# Designing a minibinder against a Ferrimonas heme NO-binding domain

The target is a heme NO-binding domain-containing protein from Ferrimonas.

Target sequence: MKGIVFTEFVDMVDNQFGMEVTEAMLDRVQLASGGAYTQVGDYHHGEMISLVAALADEVNVPVEQLLIAYGRTLFDRLVAVHKVELDRFSGSFDFLQQVENNIHRQVRKLYDNAQPPTFEFDSVNASTMEMRYHSHRGFGAVAEGLILRCGECFGETLSLTRTPLNEQGTEVRFVLERG

Starting binder sequence: GRRRRDDDDDLSPEDEREFEELFDELTRSRRARRSYNYEEDYREYRRIFAYLRRNGISRDDLVRIFRDLYWAAI

Here is the predicted structure of the unmutated complex.
């Protein structure tokens, strides 16, 4: 798991709960990394599970809700970092398809240890998109938060059905319905 | 083979400035946080940037690739 996943998570905790909660979360865990990350480094995904569990205990919020909130934060960070001009896309469906076609495919060609998730689009029309999300990380709740925030930023009323396709959660079906 | 220091010395003044701006955007100046290893991250990002530049990737494409790496990690 790339270290940017960890640095962005810690930033979210600091921004949403403050520095004292961030420090308490880090003090609850014993991590092989020592809790100091680089964005480009590689770390075991078990450290993320440990951090999220520690945060859930510290703030008394279910893990799934924290992961969805993290996904929403990641979308806002993507837009800010990439300076995305959302009005260049026809909507959330267009945006999500462009991520796979333009970003993930280019990264796989140029940087062989990036290992981005993959999307497959099984059905697309004006109001409905069915997609399969594959990731070694099994963080479907993070992807859910990202997709929901994407729809909000386009001014859309999205409803989302998330269905794990295996026990590990590494393959997930999303059905998006735009009202 | 070439040393990492030699690769760092290959950047033009314009490429150096572009890297510094990009790195600041990607890291949001996290230097003061115990959870962030600034010096190691800076060195590795710079090494990757210099490698891609040396292999003929245009400056504009490098900027896009580094910004896309943020998204790809998710």

All structures and binding effects described here were predicted by computation, not measured in the laboratory.

1. The Arg34Lys/Arg67Glu/Leu69Gln/Tyr70Arg substitutions reduced predicted affinity, and the starting design remained the template. Binder Tyr70 had lain against target Ile4, Arg77 and Leu78 and hydrogen-bonded to Glu8, while binder Leu69 had touched target Tyr111. Polar replacements may have suited these partly hydrophobic surfaces poorly, but the variant could not be placed reliably.

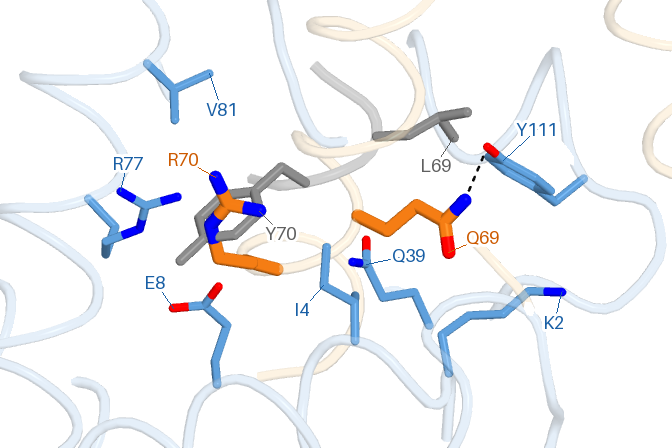
Tyr70Arg and Leu69Gln near target Ile4, Glu8, Arg77 and Tyr111, with old side chains gray, new ones orange and target residues blue. Dashes in these pictures mark polar contacts in a single prediction; the text goes by what most predictions agree on, which may be fewer bonds.

2. The effect of Leu26Ser/Arg30His/Arg34Leu/Tyr36Trp on modelled target engagement was unfavorable, and the template was kept. Binder Arg30 had formed salt bridges with target Glu8 and Asp11, and binder Arg34 with target Glu23 and Asp27. Removing both charges from this acidic face was a plausible cost, although no dependable pose emerged to confirm it.

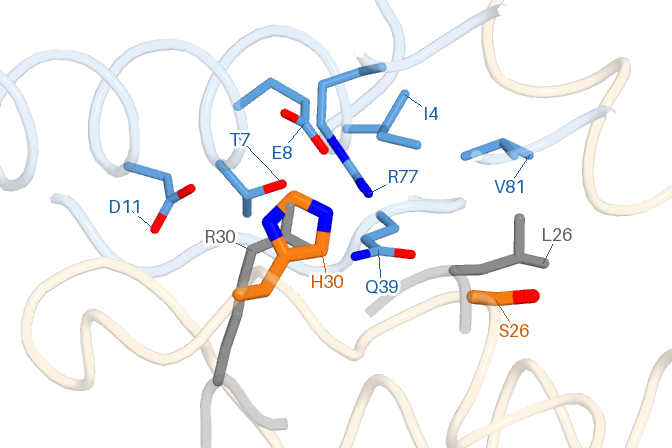
Arg30His and Leu26Ser near target Thr7, Glu8, Asp11 and Gln39.

3. Relative to the template, Ser35Val/Glu44Gln/Ile57Glu/Ile74Phe was predicted to favor complex formation, and all four edits were carried forward. Binder Val35 kept the backbone pairing with target Tyr37 and extended its packing from Val10 to Leu26 and Gly35. Binder Gln44 gained a hydrogen bond to target Thr38, and binder Phe74 reached Pro117 as well as Leu74 on the target. Position 57 made no lasting contact either way. Fuller nonpolar packing probably helped, though no edit was tested alone.

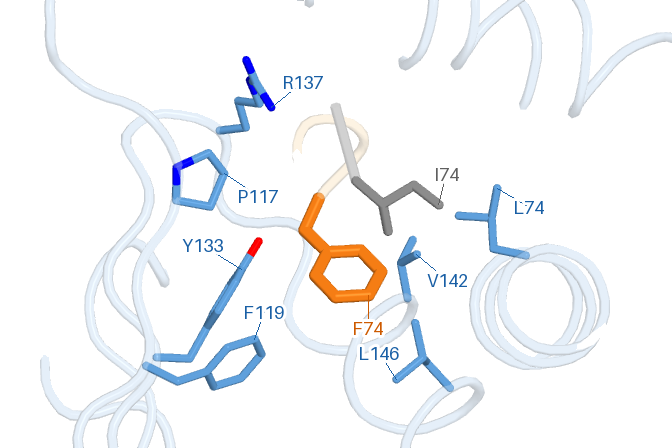
Ile74Phe among target Leu74, Pro117, Tyr133 and Leu146.

4. With Ser29Leu/Val63Tyr, the computed affinity fell, so neither edit was kept. Binder Ser29 had only grazed target Asp11 and Arg77, and binder Val63 had no persistent partner. Both side chains grew, but with the new pose uncertain, the contacts did not explain the loss.

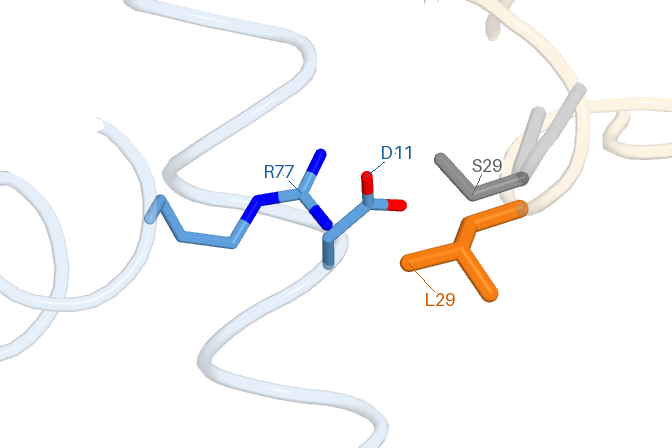
Ser29Leu beside target Asp11 and Arg77.

5. Tyr36Phe/Glu57Asp/Asp61Ser/Arg67Gln was a large predicted setback and was discarded. Of the edited residues, only binder Arg67 had been well engaged, lying against target His82 and hydrogen-bonding to it through the backbone. Glutamine would have relieved a possible repulsion from target Lys83, yet no convincing complex resulted, and the cause remained unclear.

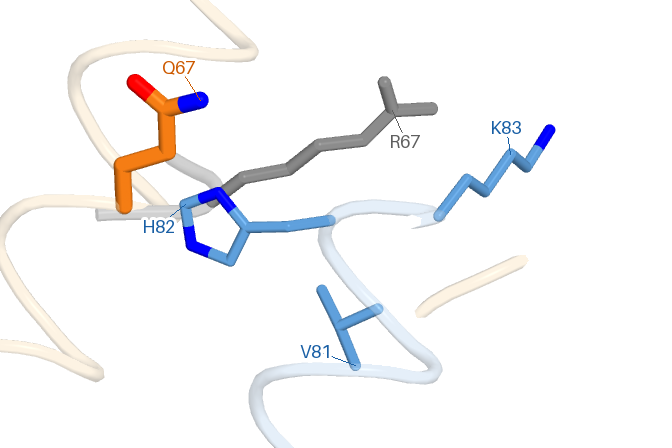
Arg67Gln, with the variant laid onto the earlier pose, near target Val81, His82 and Lys83.

6. The Leu26Gly/Arg33Thr/Glu57Arg/Phe74His substitutions sharply reduced predicted affinity and were dropped. Binder Arg33 had paired with target Asp11 and Asp14, and binder Phe74 had rested on target Leu74 and Pro117. Histidine is a more polar partner for that nonpolar site, and glycine could have loosened the binder's first helix. Without a reliable pose, these remained conjectures.

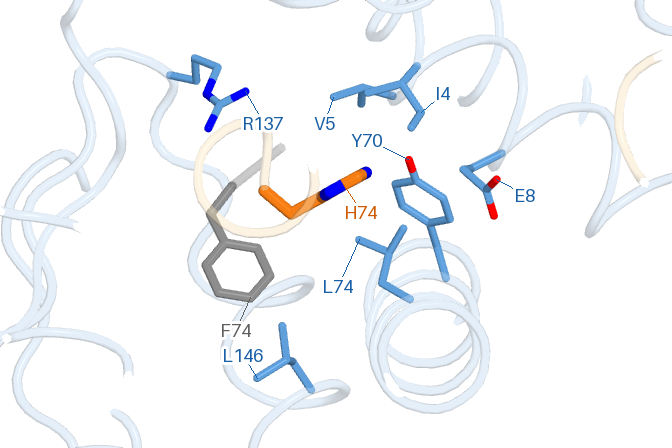
Phe74His near target Ile4, Val5, Leu74 and Leu146.

7. For Ala32Gly/Arg67Val, modelled engagement was far below that of the template, which stayed in place. Binder Ala32 had no stable target contact, whereas binder Arg67 had leaned on target His82. The variant's placement was uncertain, but glycine may have made the loop more flexible, and β-branched valine is a weaker helix former than arginine.

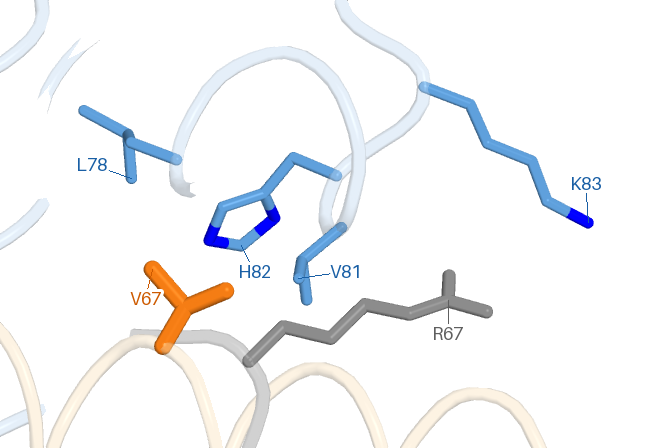
Arg67Val near target Leu78, Val81, His82 and Lys83.

8. Relative to the template, Arg67Phe/Tyr70Val seemed to disfavor the modelled complex and was not retained. Binder Phe67 touched target Leu78 but gave up His82. Binder Val70 reached target Ile4 and Leu74, losing the tyrosine's hydrogen bond to Glu8 and its packing on Arg77, Leu78 and Val81. Hydrophobicity alone was apparently a poor substitute for a ring with a polar group.

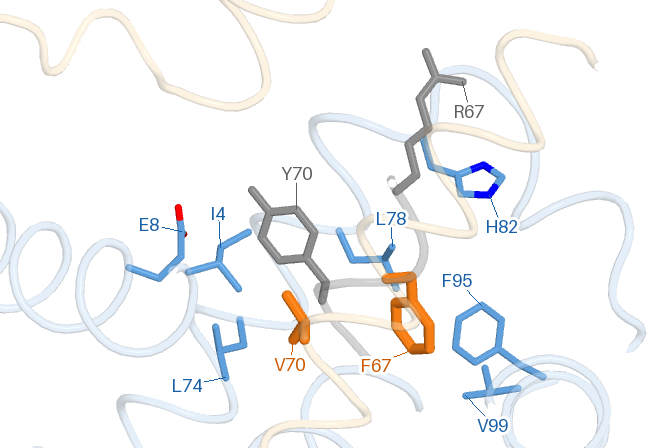
Tyr70Val and Arg67Phe among target Ile4, Glu8, Leu74, Leu78 and His82.

9. With Thr27Ser/Asp68Ala, predicted affinity rose, and this variant became the template. Binder position 27 merely lost a glancing contact with target Gln39. Binder Asp68 had rested on target His82, whereas Ala68 made a backbone hydrogen bond to it and settled against Gln106 and Val107. Nearby, binder Ile65, Phe66 and Leu69 picked up target Lys109, Leu110 and Lys2, respectively. Replacing a carboxylate with a small, helix-favoring side chain may have seated this helix better.

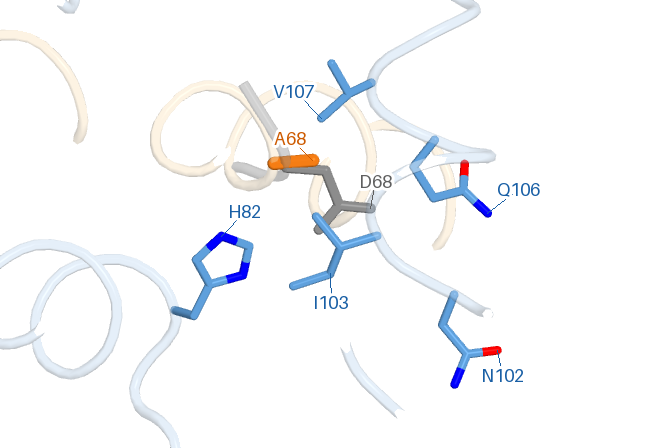
Asp68Ala near target His82, Ile103, Gln106 and Val107.

10. Asp61Asn/Phe66Tyr amounted to a setback in predicted binding and was set aside. Binder Phe66 had packed against target Leu110, but Tyr66 only brushed Gln39, His82 and Tyr111. Binder position 61 lost its faint contact with target Gln106, and the binder's Glu57 salt bridge to target Lys109 disappeared. The added hydroxyl may have been awkward beside leucine.

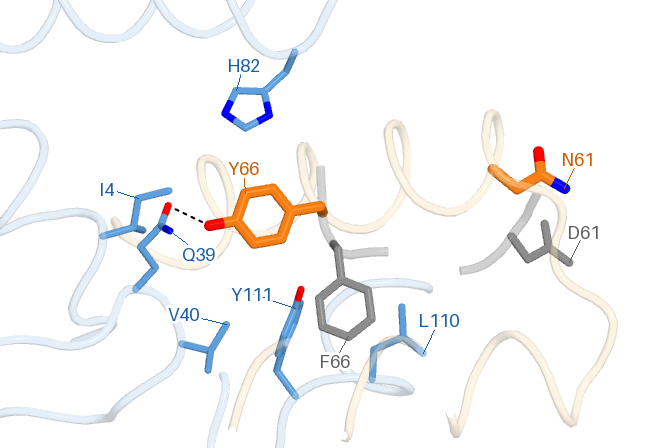
Phe66Tyr and Asp61Asn, with target Gln39, His82, Leu110 and Tyr111.

11. The Leu26Lys/Tyr45Phe/Leu69His/Phe74Leu substitutions lowered computed affinity, leaving the template unchanged. Binder Phe45 kept target Val40 but lost Gln39. Binder Leu74 retained target Leu146 and touched Pro117, but lacked the Ala143 contact and the backbone hydrogen bond to Tyr133 that Phe74 made in this template. Binder His69 gained a hydrogen bond to target Tyr111 while releasing Lys2 and Val40, and binder position 26 stayed peripheral. The losses seemed to outweigh the gains.

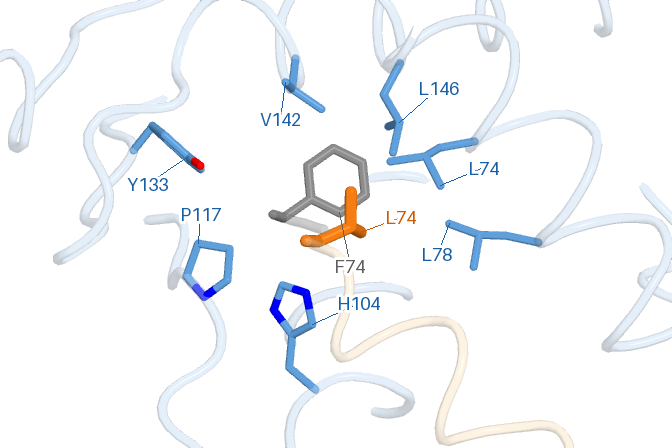
Phe74Leu among target Leu74, Pro117, Tyr133 and Leu146.

12. The effect of Ser29Asp/Glu40Lys/Asp41Gln/Ala68Leu on predicted engagement was strongly negative, and none was kept. Binder Ser29 had hydrogen-bonded to target Arg77, binder Glu40 and Asp41 had rested on target Thr38, and Asp41 had also bonded to the backbone of target Gln39. Disturbing that loop contact, or crowding target Gln106 and Val107 with leucine, might have been responsible, but there was no trustworthy pose to tell.

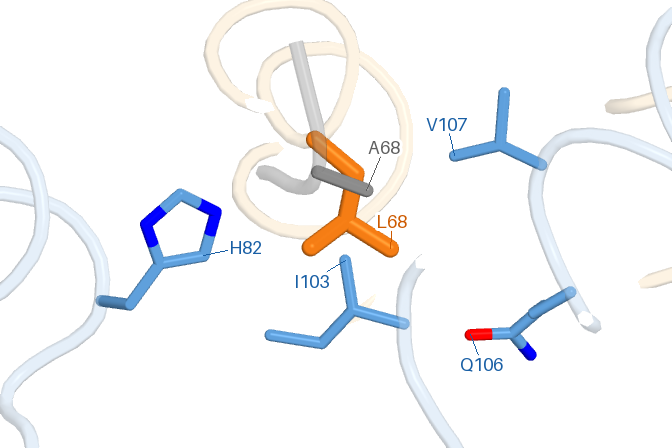
Ala68Leu near target His82, Ile103, Gln106 and Val107.

13. Relative to the template, Arg67Val/Tyr70Gln was predicted to disfavor complex formation and was not adopted. Binder Val67 still touched target His82 but lost the backbone hydrogen bond. Binder Gln70 kept only target Ile4, surrendering the tyrosine's hydrogen bonds to Glu8 and Arg77 and its packing on Leu78 and Val81. A flexible amide seemed unable to stand in for the ring.

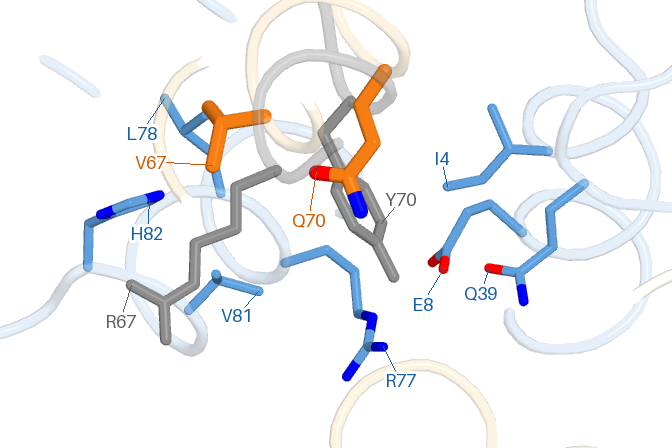
Tyr70Gln and Arg67Val near target Ile4, Glu8, Arg77 and His82.

14. With Arg30Leu/Val35Ser/Asp61Tyr/Arg64Ser, computed affinity stayed about where it was, and so did the template. Binder Leu30 traded a hydrogen bond to target Gln39 for packing on Ile4. Binder Ser35 preserved the backbone pairing with target Tyr37 but shed most of the valine's packing. Binder Tyr61 bonded to the backbone of target Gln106 and lay against Lys109, while binder position 64 remained marginal. These changes may have offset one another.

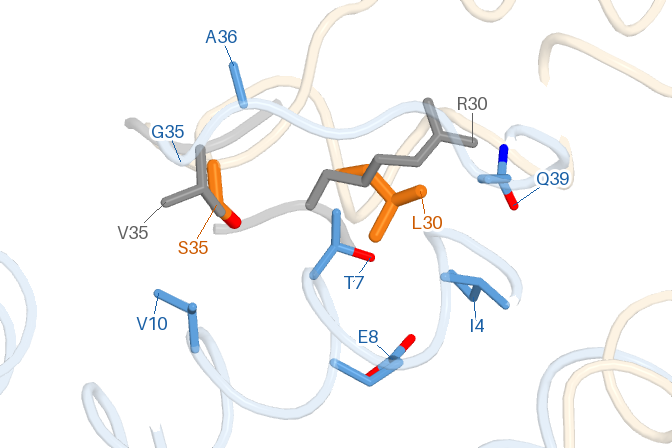
Val35Ser and Arg30Leu near target Ile4, Thr7, Val10 and Gln39.

15. Leu52Ile/Ile65Val was a predicted step backward and was not carried on. Binder Ile52 gained target Leu110, but the shorter binder Val65 lost target Lys109 while keeping Gln106 and Leu110. Binder Phe66 also left target Leu110. Even these conservative edits appeared to rearrange the packing on this patch.

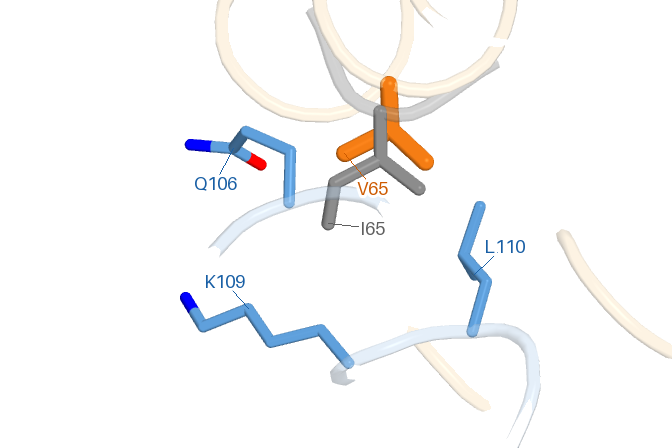
Ile65Val against target Gln106, Lys109 and Leu110.

16. The Ser29Leu/Arg30Ser/Arg33Ser/Tyr70His substitutions greatly enhanced predicted affinity and were kept. Where serine had only hydrogen-bonded to target Arg77, binder Leu29 packed against Ile4, Glu8, Arg77 and Val81, keeping a backbone bond to Arg77. Binder Ser30 hydrogen-bonded to target Thr7, Glu8 and Gln39, and binder Ser33 to the Thr7 backbone, where Arg33 had by then lacked a steady partner. Binder His70 kept target Ile4 but switched its hydrogen bonds to Gln39 and His82. Leucine thus covered much of the surface that tyrosine had vacated. That suggested cooperating edits, and might explain why Ser29Leu fared poorly in variant 4, where Tyr70 was still present, although Val63Tyr could also have been responsible there.

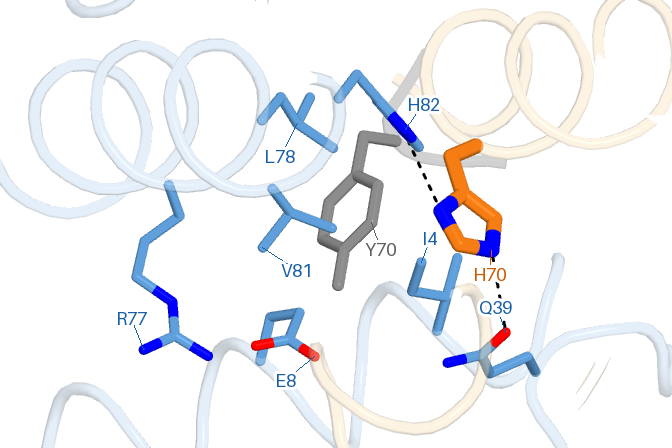
Tyr70His among target Ile4, Glu8, Gln39, Arg77 and His82.

Variant 16 was the best design overall, with a confidently modelled interface and predicted binding far better than at the start.

Final binder sequence: GRRRRDDDDDLSPEDEREFEELFDELSRLSRASRVYNYEEDYRQYRRIFAYLRRNGESRDDLVRIFRALHWAAF

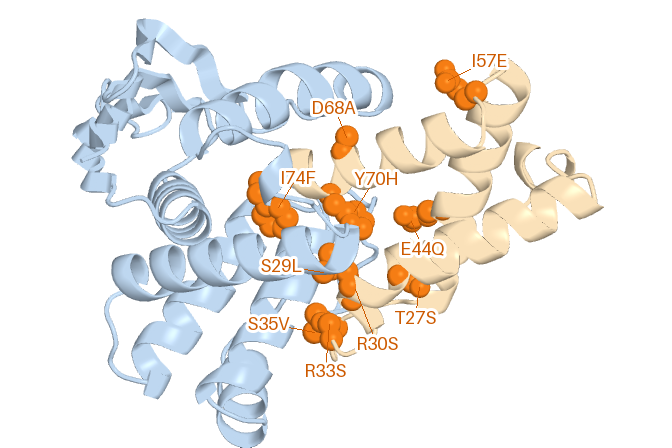
The final complex, with the target pale blue, the binder pale orange and side chains that differ from the start shown as orange spheres.

The predictions favored hydrophobic anchors bordered by compact hydrogen-bonding residues. At the binder's C-terminus, Trp71 lay among target Phe75, Leu78, Phe95, Val99 and Ile103, though it was never varied, and Phe74 packed on target Ile4, Val5, Leu74 and Leu78. Binder Leu29 covered target Ile4 and Val81, best accompanied by serines at binder positions 30 and 33 and a polar ring, histidine, at 70. Binder Val35 added nonpolar packing to a backbone pairing with target Tyr37, and binder Asp41, Gln44 and Tyr45 offered hydrogen bonds to target Thr38 and Gln39. Binder Arg34 supplied positive charge for target Asp14 and Glu23, while aliphatic binder residues 52, 65 and 69 covered target Val107, Leu110 and Tyr111.

The predictions also favored a small, uncharged residue at binder position 68. They argued against replacing Arg34, Arg67 or Leu69, putting a side chain without a ring at 70, exchanging Phe74 for histidine or leucine, and introducing glycine at 26 or 32. Because every variant combined edits, these preferences are inferences from combinations rather than isolated effects.